The surface this nanobody covers is made mostly of beta strands, with some adjoining loops, and belongs to an MBL fold metallo-hydrolase from Caldicellulosiruptor. All structures and effects on binding here are a prediction model's presumably sensible estimates, and none is a measurement.

Target sequence: MSYEIIFCPLYSGSSGNVILISYKDTTILVDAGVSFRKLTCALNKIGFNKKIDAILLSHDHSDHVKCAGVYFRKLNVPIITNYKTWEAIKNSIGKVDERNVHLIETGTSFSIGNIGIDTFSIPHDAKDPMGFCFYLGRKKISISTDLGHVNENVAQKIDFSDIILLEANHDVEMLLTGPYPYYLKQRIKSDIGHLSNEQAAQMILKLNLEKTKRIYLGHLSEENNHPDVALMTVKSILKEKGVFESFDFSLDVAQRYQPSLCSVL

Starting nanobody: QVQLVESGGGMVQPGGSLRLSCAASGFTVINYNMSWVRRAPGKGPEWVSTIESFTGNTNYADSVKGRFTISRDNAKNTLYLQMNSLKPEDTALYYCAARFGSGEYAHWGQGTQVTVSS

Here is the predicted structure of the unmutated complex.
Amino acid sequence: MSYEIIFCPLYSGSSGNVILISYKDTTILVDAGVSFRKLTCALNKIGFNKKIDAILLSHDHSDHVKCAGVYFRKLNVPIITNYKTWEAIKNSIGKVDERNVHLIETGTSFSIGNIGIDTFSIPHDAKDPMGFCFYLGRKKISISTDLGHVNENVAQKIDFSDIILLEANHDVEMLLTGPYPYYLKQRIKSDIGHLSNEQAAQMILKLNLEKTKRIYLGHLSEENNHPDVALMTVKSILKEKGVFESFDFSLDVAQRYQPSLCSVL
Amino acid sequence: QVQLVESGGGMVQPGGSLRLSCAASGFTVINYNMSWVRRAPGKGPEWVSTIESFTGNTNYADSVKGRFTISRDNAKNTLYLQMNSLKPEDTALYYCAARFGSGEYAHWGQGTQVTVSS
């Protein structure tokens, strides 16, 4: 058995989200927003052939859950999510054996095999959106996508992580000059909308990054962002504040249509 | 307040059976990997069995495989160890413990004594 930790955002964005986490003989998929064929293709591209043990669902938006029923039936593994998310999706994902659906209260901790998991509330316009901290031996991986604003409680939860996946939905300039009507621009910028590239940098500035190896910027808007813009904006803000003088980590973008650079710890 | 309370220990003859119970309060047993660990006189701790959170997969030490069965009752929030074909070597203080992933034990009980008289 390999004792390596593997973390890979396989797909990220409004077109669908799924994240791979593997440690020892435990493998978790976080979300199920792309077809099973796309999932299988991504796993083959990264050379991953271990058994999947569970599906963890963050919230009820279609780009995170639309294929959960197919994943459940094809993989024959438990689904874990919170009560409000399950109530919102259970009638739209096809047949599932509810004896293998496990409902938790957001904010609780639980295990899946060798991986310990903390959950926490995130400010987002979903029924009960949650983020995750994964504990894998002495390593910590934190996922906080679909975050609506810079939030101290979220920062405290994801602090001291080895790997962070954080939302960077839009560039403020691209959003403001783009074709959306004014009311939609304001909703995206709202406290329950999405984190801008600039706000993602502000979240990172709140963190102790002593042990951090990699931060992924994820859930980029296809219309109002670009990977190079997100990276440049965040890097520029962090450089101005001296972050790279104090901490040594990689900053990457989670990819929309193919697997991101896998982290191996 | 998290608490684990073992019961069901006692004296039994070789070849006999006992069922240990571990009542949990302050947390939900299905959410954690639940283990039985034993400490024989003059020896260090020995892992006996684990039942995994949600999946319910079970694992056993070689010394007890085929004789012991770990189970849980999620409605009662209680862990069990059915011990059959007991041997003098099974004499020990038996603890239930909750583990977060494969990391440190989060909670321990006080233990229940099992004595198999030869």

Numbering is sequential along each chain and follows no antibody scheme. Each candidate makes one substitution in the incumbent, the best design so far.

## Candidate 1: S102W

S102W, in CDR3, gives a far poorer predicted binder and is dropped. The serine rests against target N114 and hydrogen-bonds to its backbone through both main chain and side chain. With tryptophan, the nanobody cannot be placed reliably, perhaps because the rigid ring system is too bulky beside this loop.

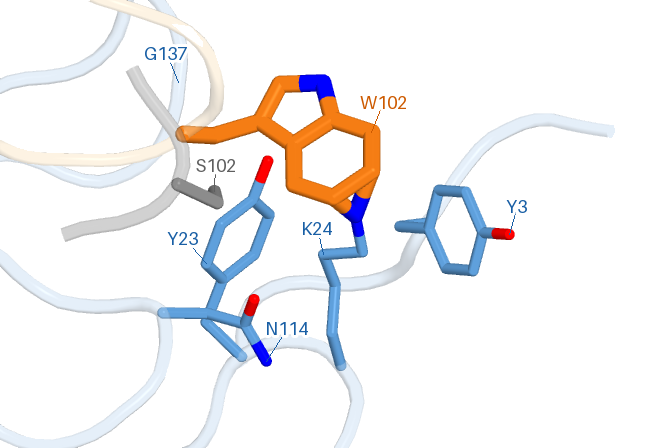
S102W near target Y23, K24 and N114, with the old side chain gray, the new one orange and target residues blue. These views use one predicted model apiece and draw its polar contacts as dashes; some don't hold up in repeat predictions, and the text doesn't count them.

## Candidate 2: F54S

The CDR2 substitution F54S comes out far behind in the prediction, so F54 stays. Its ring lies against target I80, H102 and F110, a largely hydrophobic patch. The serine variant has no dependable binding geometry, probably because a small polar group cannot cover that surface.

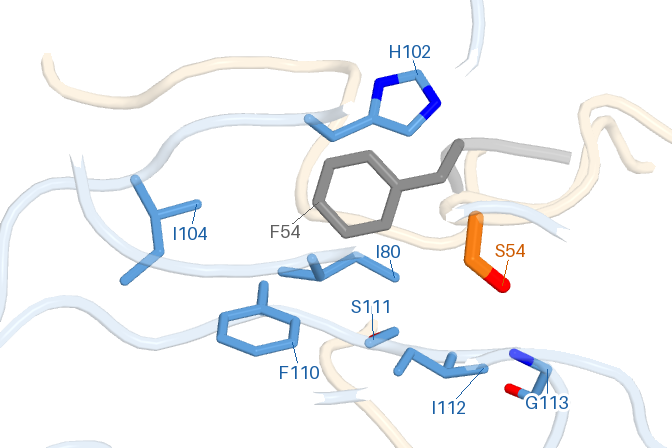
F54S laid onto the earlier design's pose, with target I80, H102, I104 and F110.

## Candidate 3: F100N

With F100N in CDR3, the nanobody is predicted to bind much worse, and the incumbent stands. Phenylalanine spreads across target S109, F110, G116, I117 and Y135, whereas asparagine leaves the pose uncertain. A short amide is presumably a poor replacement for that nonpolar contact.

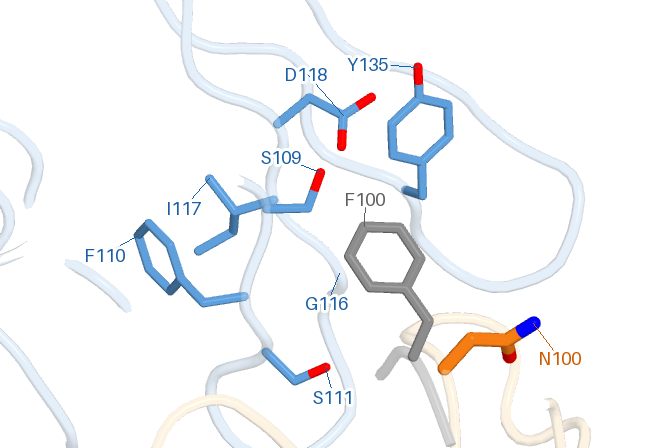
F100N beside target S109, F110, G116, I117 and Y135.

## Candidate 4: R99N

R99N, also in CDR3, is inferior by the score and is not kept. Both residues make a backbone hydrogen bond to target S111, and the differences lie nearby. Binder Y32 gains contact with target S109, but binder F100 leaves target F110 and the side chain of binder S102 loses its bond to target N114. Asparagine may subtly reshape the loop.

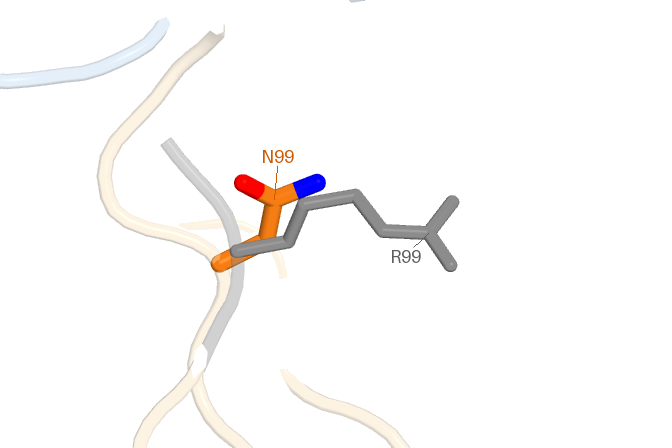
R99N, with no target residue near enough to draw.

## Candidate 5: Y32R

Y32R in CDR1 leaves predicted binding about the same, and tyrosine is retained. It only grazes target S109 and S111, while arginine leans on S109 and hydrogen-bonds to its backbone. The added bond brings no evident benefit, possibly because ordering a flexible, well-hydrated side chain has its own cost.

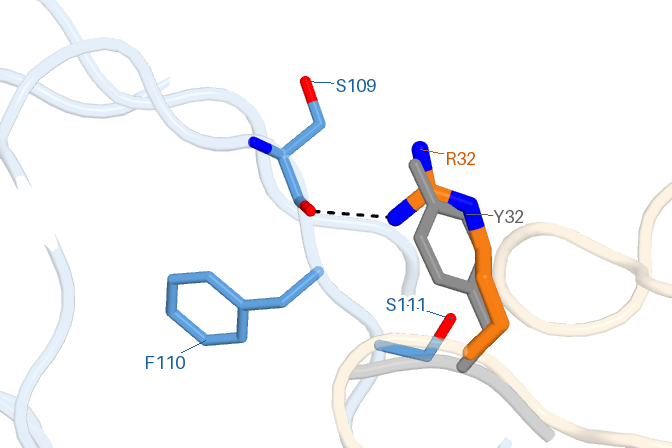
Y32R alongside target S109, F110 and S111.

## Candidate 6: S102D

The candidate carrying S102D in CDR3 is expected to be a stronger binder and becomes the incumbent. Aspartate gives up serine's side-chain bond to target N114 but preserves the packing and the backbone pairing there. It also reaches target Y23 with a hydrogen bond and K24 with a salt bridge. A carboxylate suits this pairing of hydroxyl donor and positive charge, which likely explains the gain.

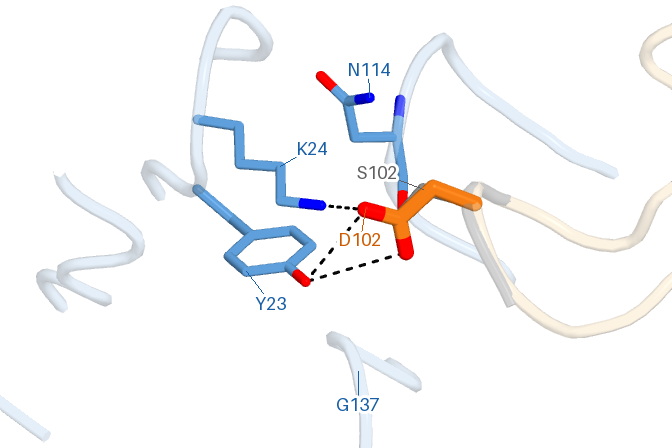
S102D with target Y23, K24, N114 and G137.

## Candidate 7: N31Q

N31Q, in CDR1, comes out ahead in the prediction and is carried forward with D102. Asparagine touches target F110 and pairs with the backbone of S111. Glutamine, one methylene longer, does the same while also contacting target I104 and hydrogen-bonding to T108 and the S109 backbone. Its extra reach seems to be the advantage, though new packing of binder Y32 on target S109 and binder F54 on target I104 may contribute.

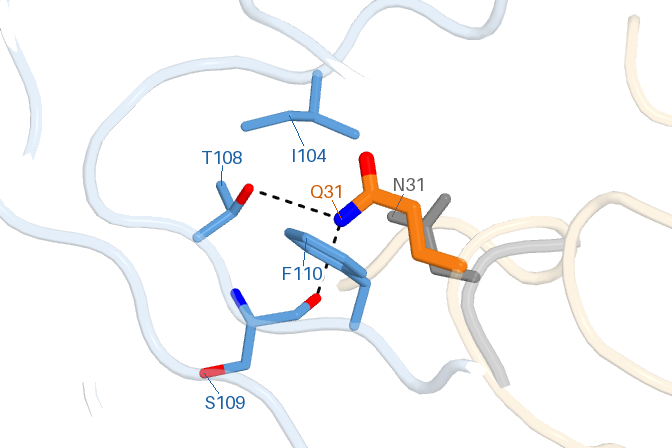
N31Q among target I104, T108, S109 and F110.

## Candidate 8: G101I

G101I in CDR3 is far inferior by the score, so glycine remains. Isoleucine touches target Y135 but forfeits glycine's backbone hydrogen bond to target S111. Next door, binder D102 loses its bond to target Y23 and its packing against Y23 and K24. A branched side chain apparently keeps the loop from lying close to the target.

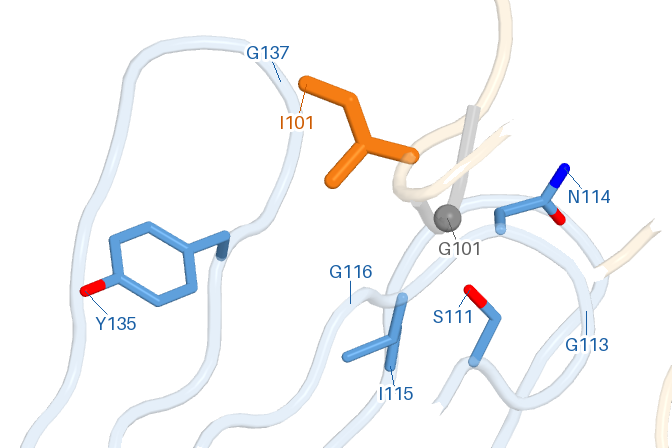
G101I near target S111, N114, G116 and Y135.

## Candidate 9: D102M

D102M in CDR3 is expected to give a weaker binder and is set aside. Methionine still lies against target K24 and N114 and keeps the backbone pairing with N114. The salt bridge to K24 and all contact with target Y23 disappear, suggesting that this spot rewards polar complementarity more than filled space.

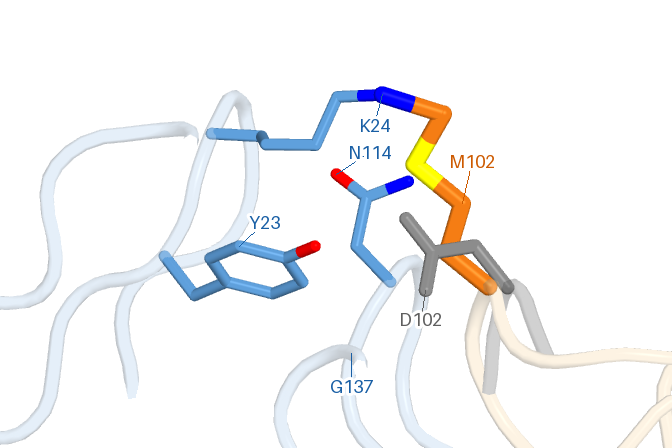
D102M beside target Y23, K24 and N114.

## Candidate 10: R99M

The prediction puts R99M, in CDR3, about level with the incumbent, which stays. Methionine maintains the backbone hydrogen bond to target S111, so arginine's positive charge appears dispensable.

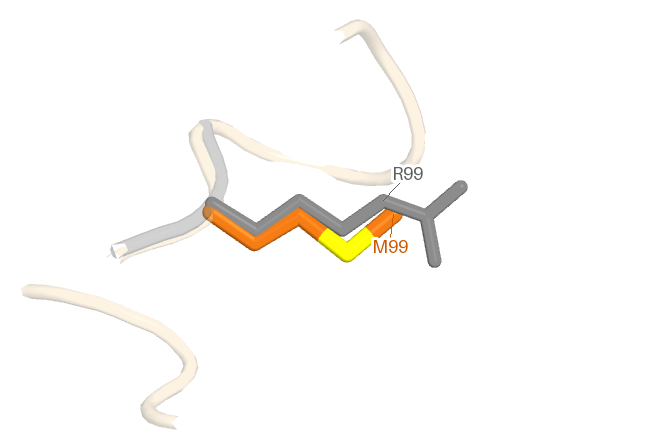
R99M, with no target residue within drawing range.

## Candidate 11: S53G

With S53G in CDR2, predicted binding is essentially unchanged, and serine is kept. Serine sits on target S111 and hydrogen-bonds to its backbone, whereas glycine merely brushes S111 and I112. Binder E52 gains contact with target G113, and binder D102 loses its packing on target K24. Either these shifts balance or the serine's bond contributes little.

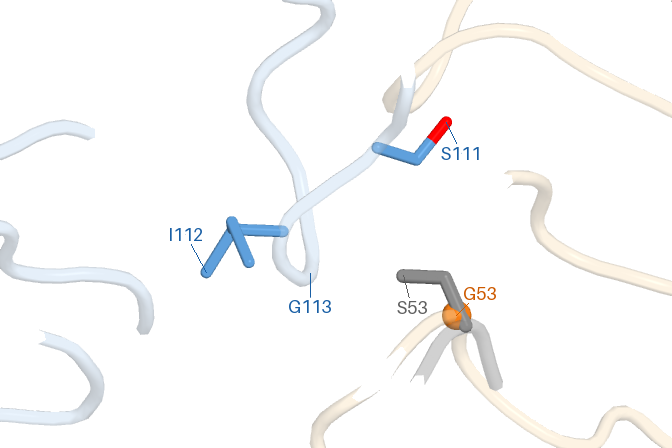
S53G next to target S111, I112 and G113.

## Candidate 12: F100L

F100L in CDR3 yields a better predicted binder and joins Q31 and D102 in the incumbent. Leucine holds on to target S109 and F110 but releases G116, I117 and Y135. Packing also lapses between binder Y32 and target S109, and between binder D102 and target K24, although their salt bridge survives. These losses do not explain the improvement; a smaller hydrophobic group may simply fit with less strain.

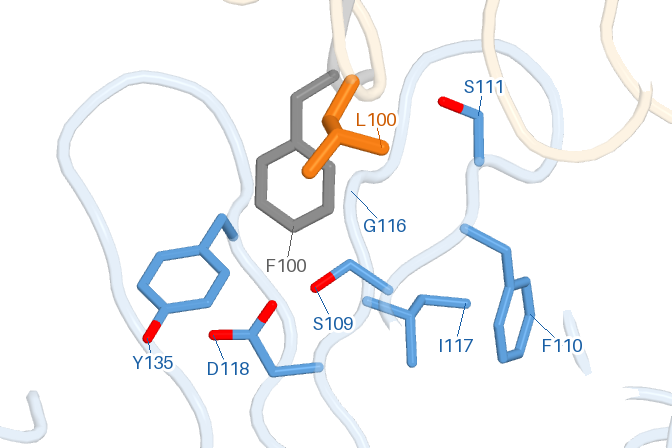
F100L with target S109, F110, G116, I117 and Y135.

## Candidate 13: L100V

The CDR3 variant L100V is predicted to bind much worse, leaving leucine in place. Valine contacts target G116 instead of S109 and F110. Hydrophobicity alone seems insufficient: valine is shorter, branches next to the backbone and probably cannot reach the surface that leucine and phenylalanine share.

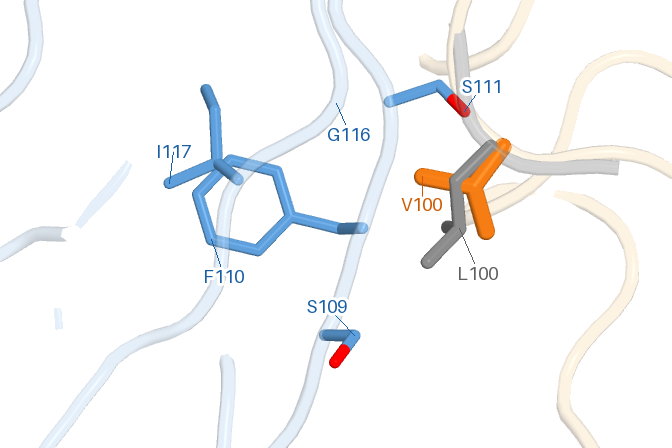
L100V near target S109, F110 and G116.

## Candidate 14: R99G

R99G in CDR3 is roughly equal by the score and is not adopted. In this incumbent, arginine makes only glancing contact with target S111. Glycine forms a backbone hydrogen bond there, while binder F54 slips off target I104. Since the whole side chain can go, the earlier setback with asparagine probably reflects something particular to that residue.

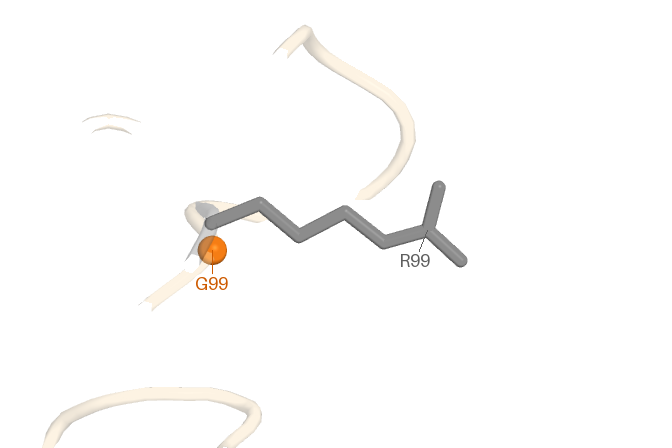
R99G, shown without target residues because none is close enough.

## Candidate 15: L100E

L100E in CDR3 falls far behind in the prediction and is discarded. Glutamate trades leucine's packing on target S109 and F110 for a hydrogen bond to S109, and brings its negative charge close to target D118. Binder Q31 also loses its bond to target T108, and binder F54 its contact with target I104. Charge repulsion and lost nonpolar contact plausibly both count against it.

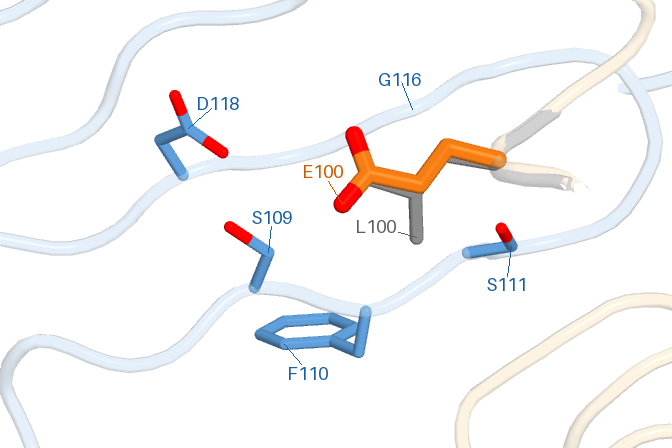
L100E alongside target S109, F110 and D118.

## Candidate 16: I30S

I30S, in CDR1, is predicted to bind about as well as the incumbent, which is retained. Isoleucine scarcely reaches target H102, and serine has no consistent target contact, as befits a position at the rim of the interface.

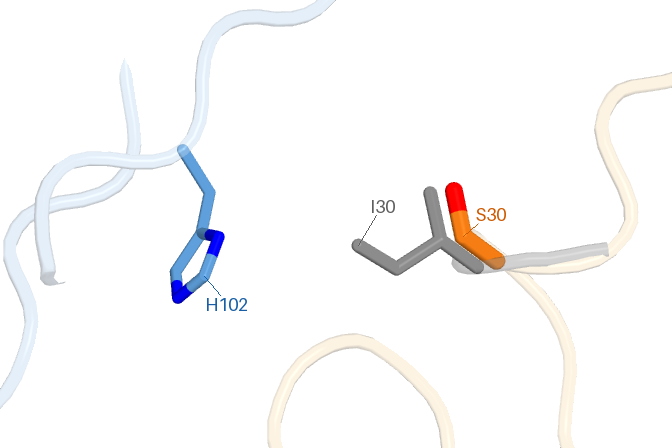
I30S with target H102.

## The resulting design

The best design overall is candidate 12, which combines N31Q, F100L and S102D. It is predicted to bind far better than the starting nanobody, and its interface is modelled with confidence.

Final sequence: QVQLVESGGGMVQPGGSLRLSCAASGFTVIQYNMSWVRRAPGKGPEWVSTIESFTGNTNYADSVKGRFTISRDNAKNTLYLQMNSLKPEDTALYYCAARLGDGEYAHWGQGTQVTVSS

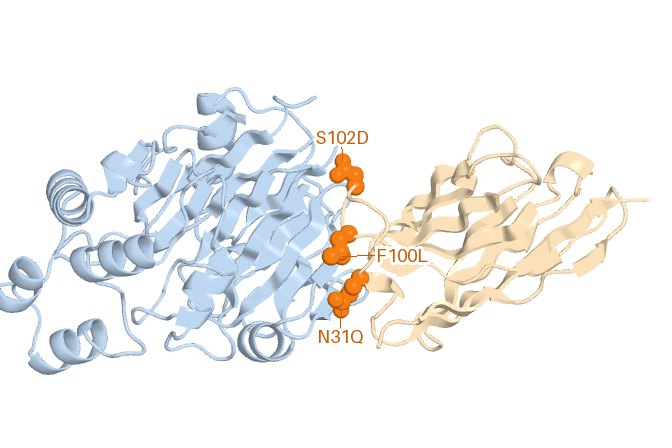
The whole final complex, with the target pale blue, the binder pale orange and side chains that differ from the start as orange spheres.

## What the predictions favor

The predictions favor a binder that follows the target strand around S111 closely, hydrogen-bonding to it through the backbone at binder positions 31 and 101. Hydrophobic side chains gather around target F110. Binder F54 supplies an aromatic ring for the patch that includes target I80, H102 and I104, while at binder position 100 leucine is preferred and phenylalanine comes next.

Polar side chains secure the flanks. Glutamine at binder position 31 reaches target T108 and S109, and aspartate at 102 complements target Y23 and K24. Binder positions 30, 32 and 53 tolerate the substitutions tried, and 99 accepts methionine or glycine, though asparagine fares worse.

The predictions argue against serine at binder position 54, and against a polar, acidic or short beta-branched residue at 100. They also disfavor bulk in place of glycine at 101, and large nonpolar side chains at 102.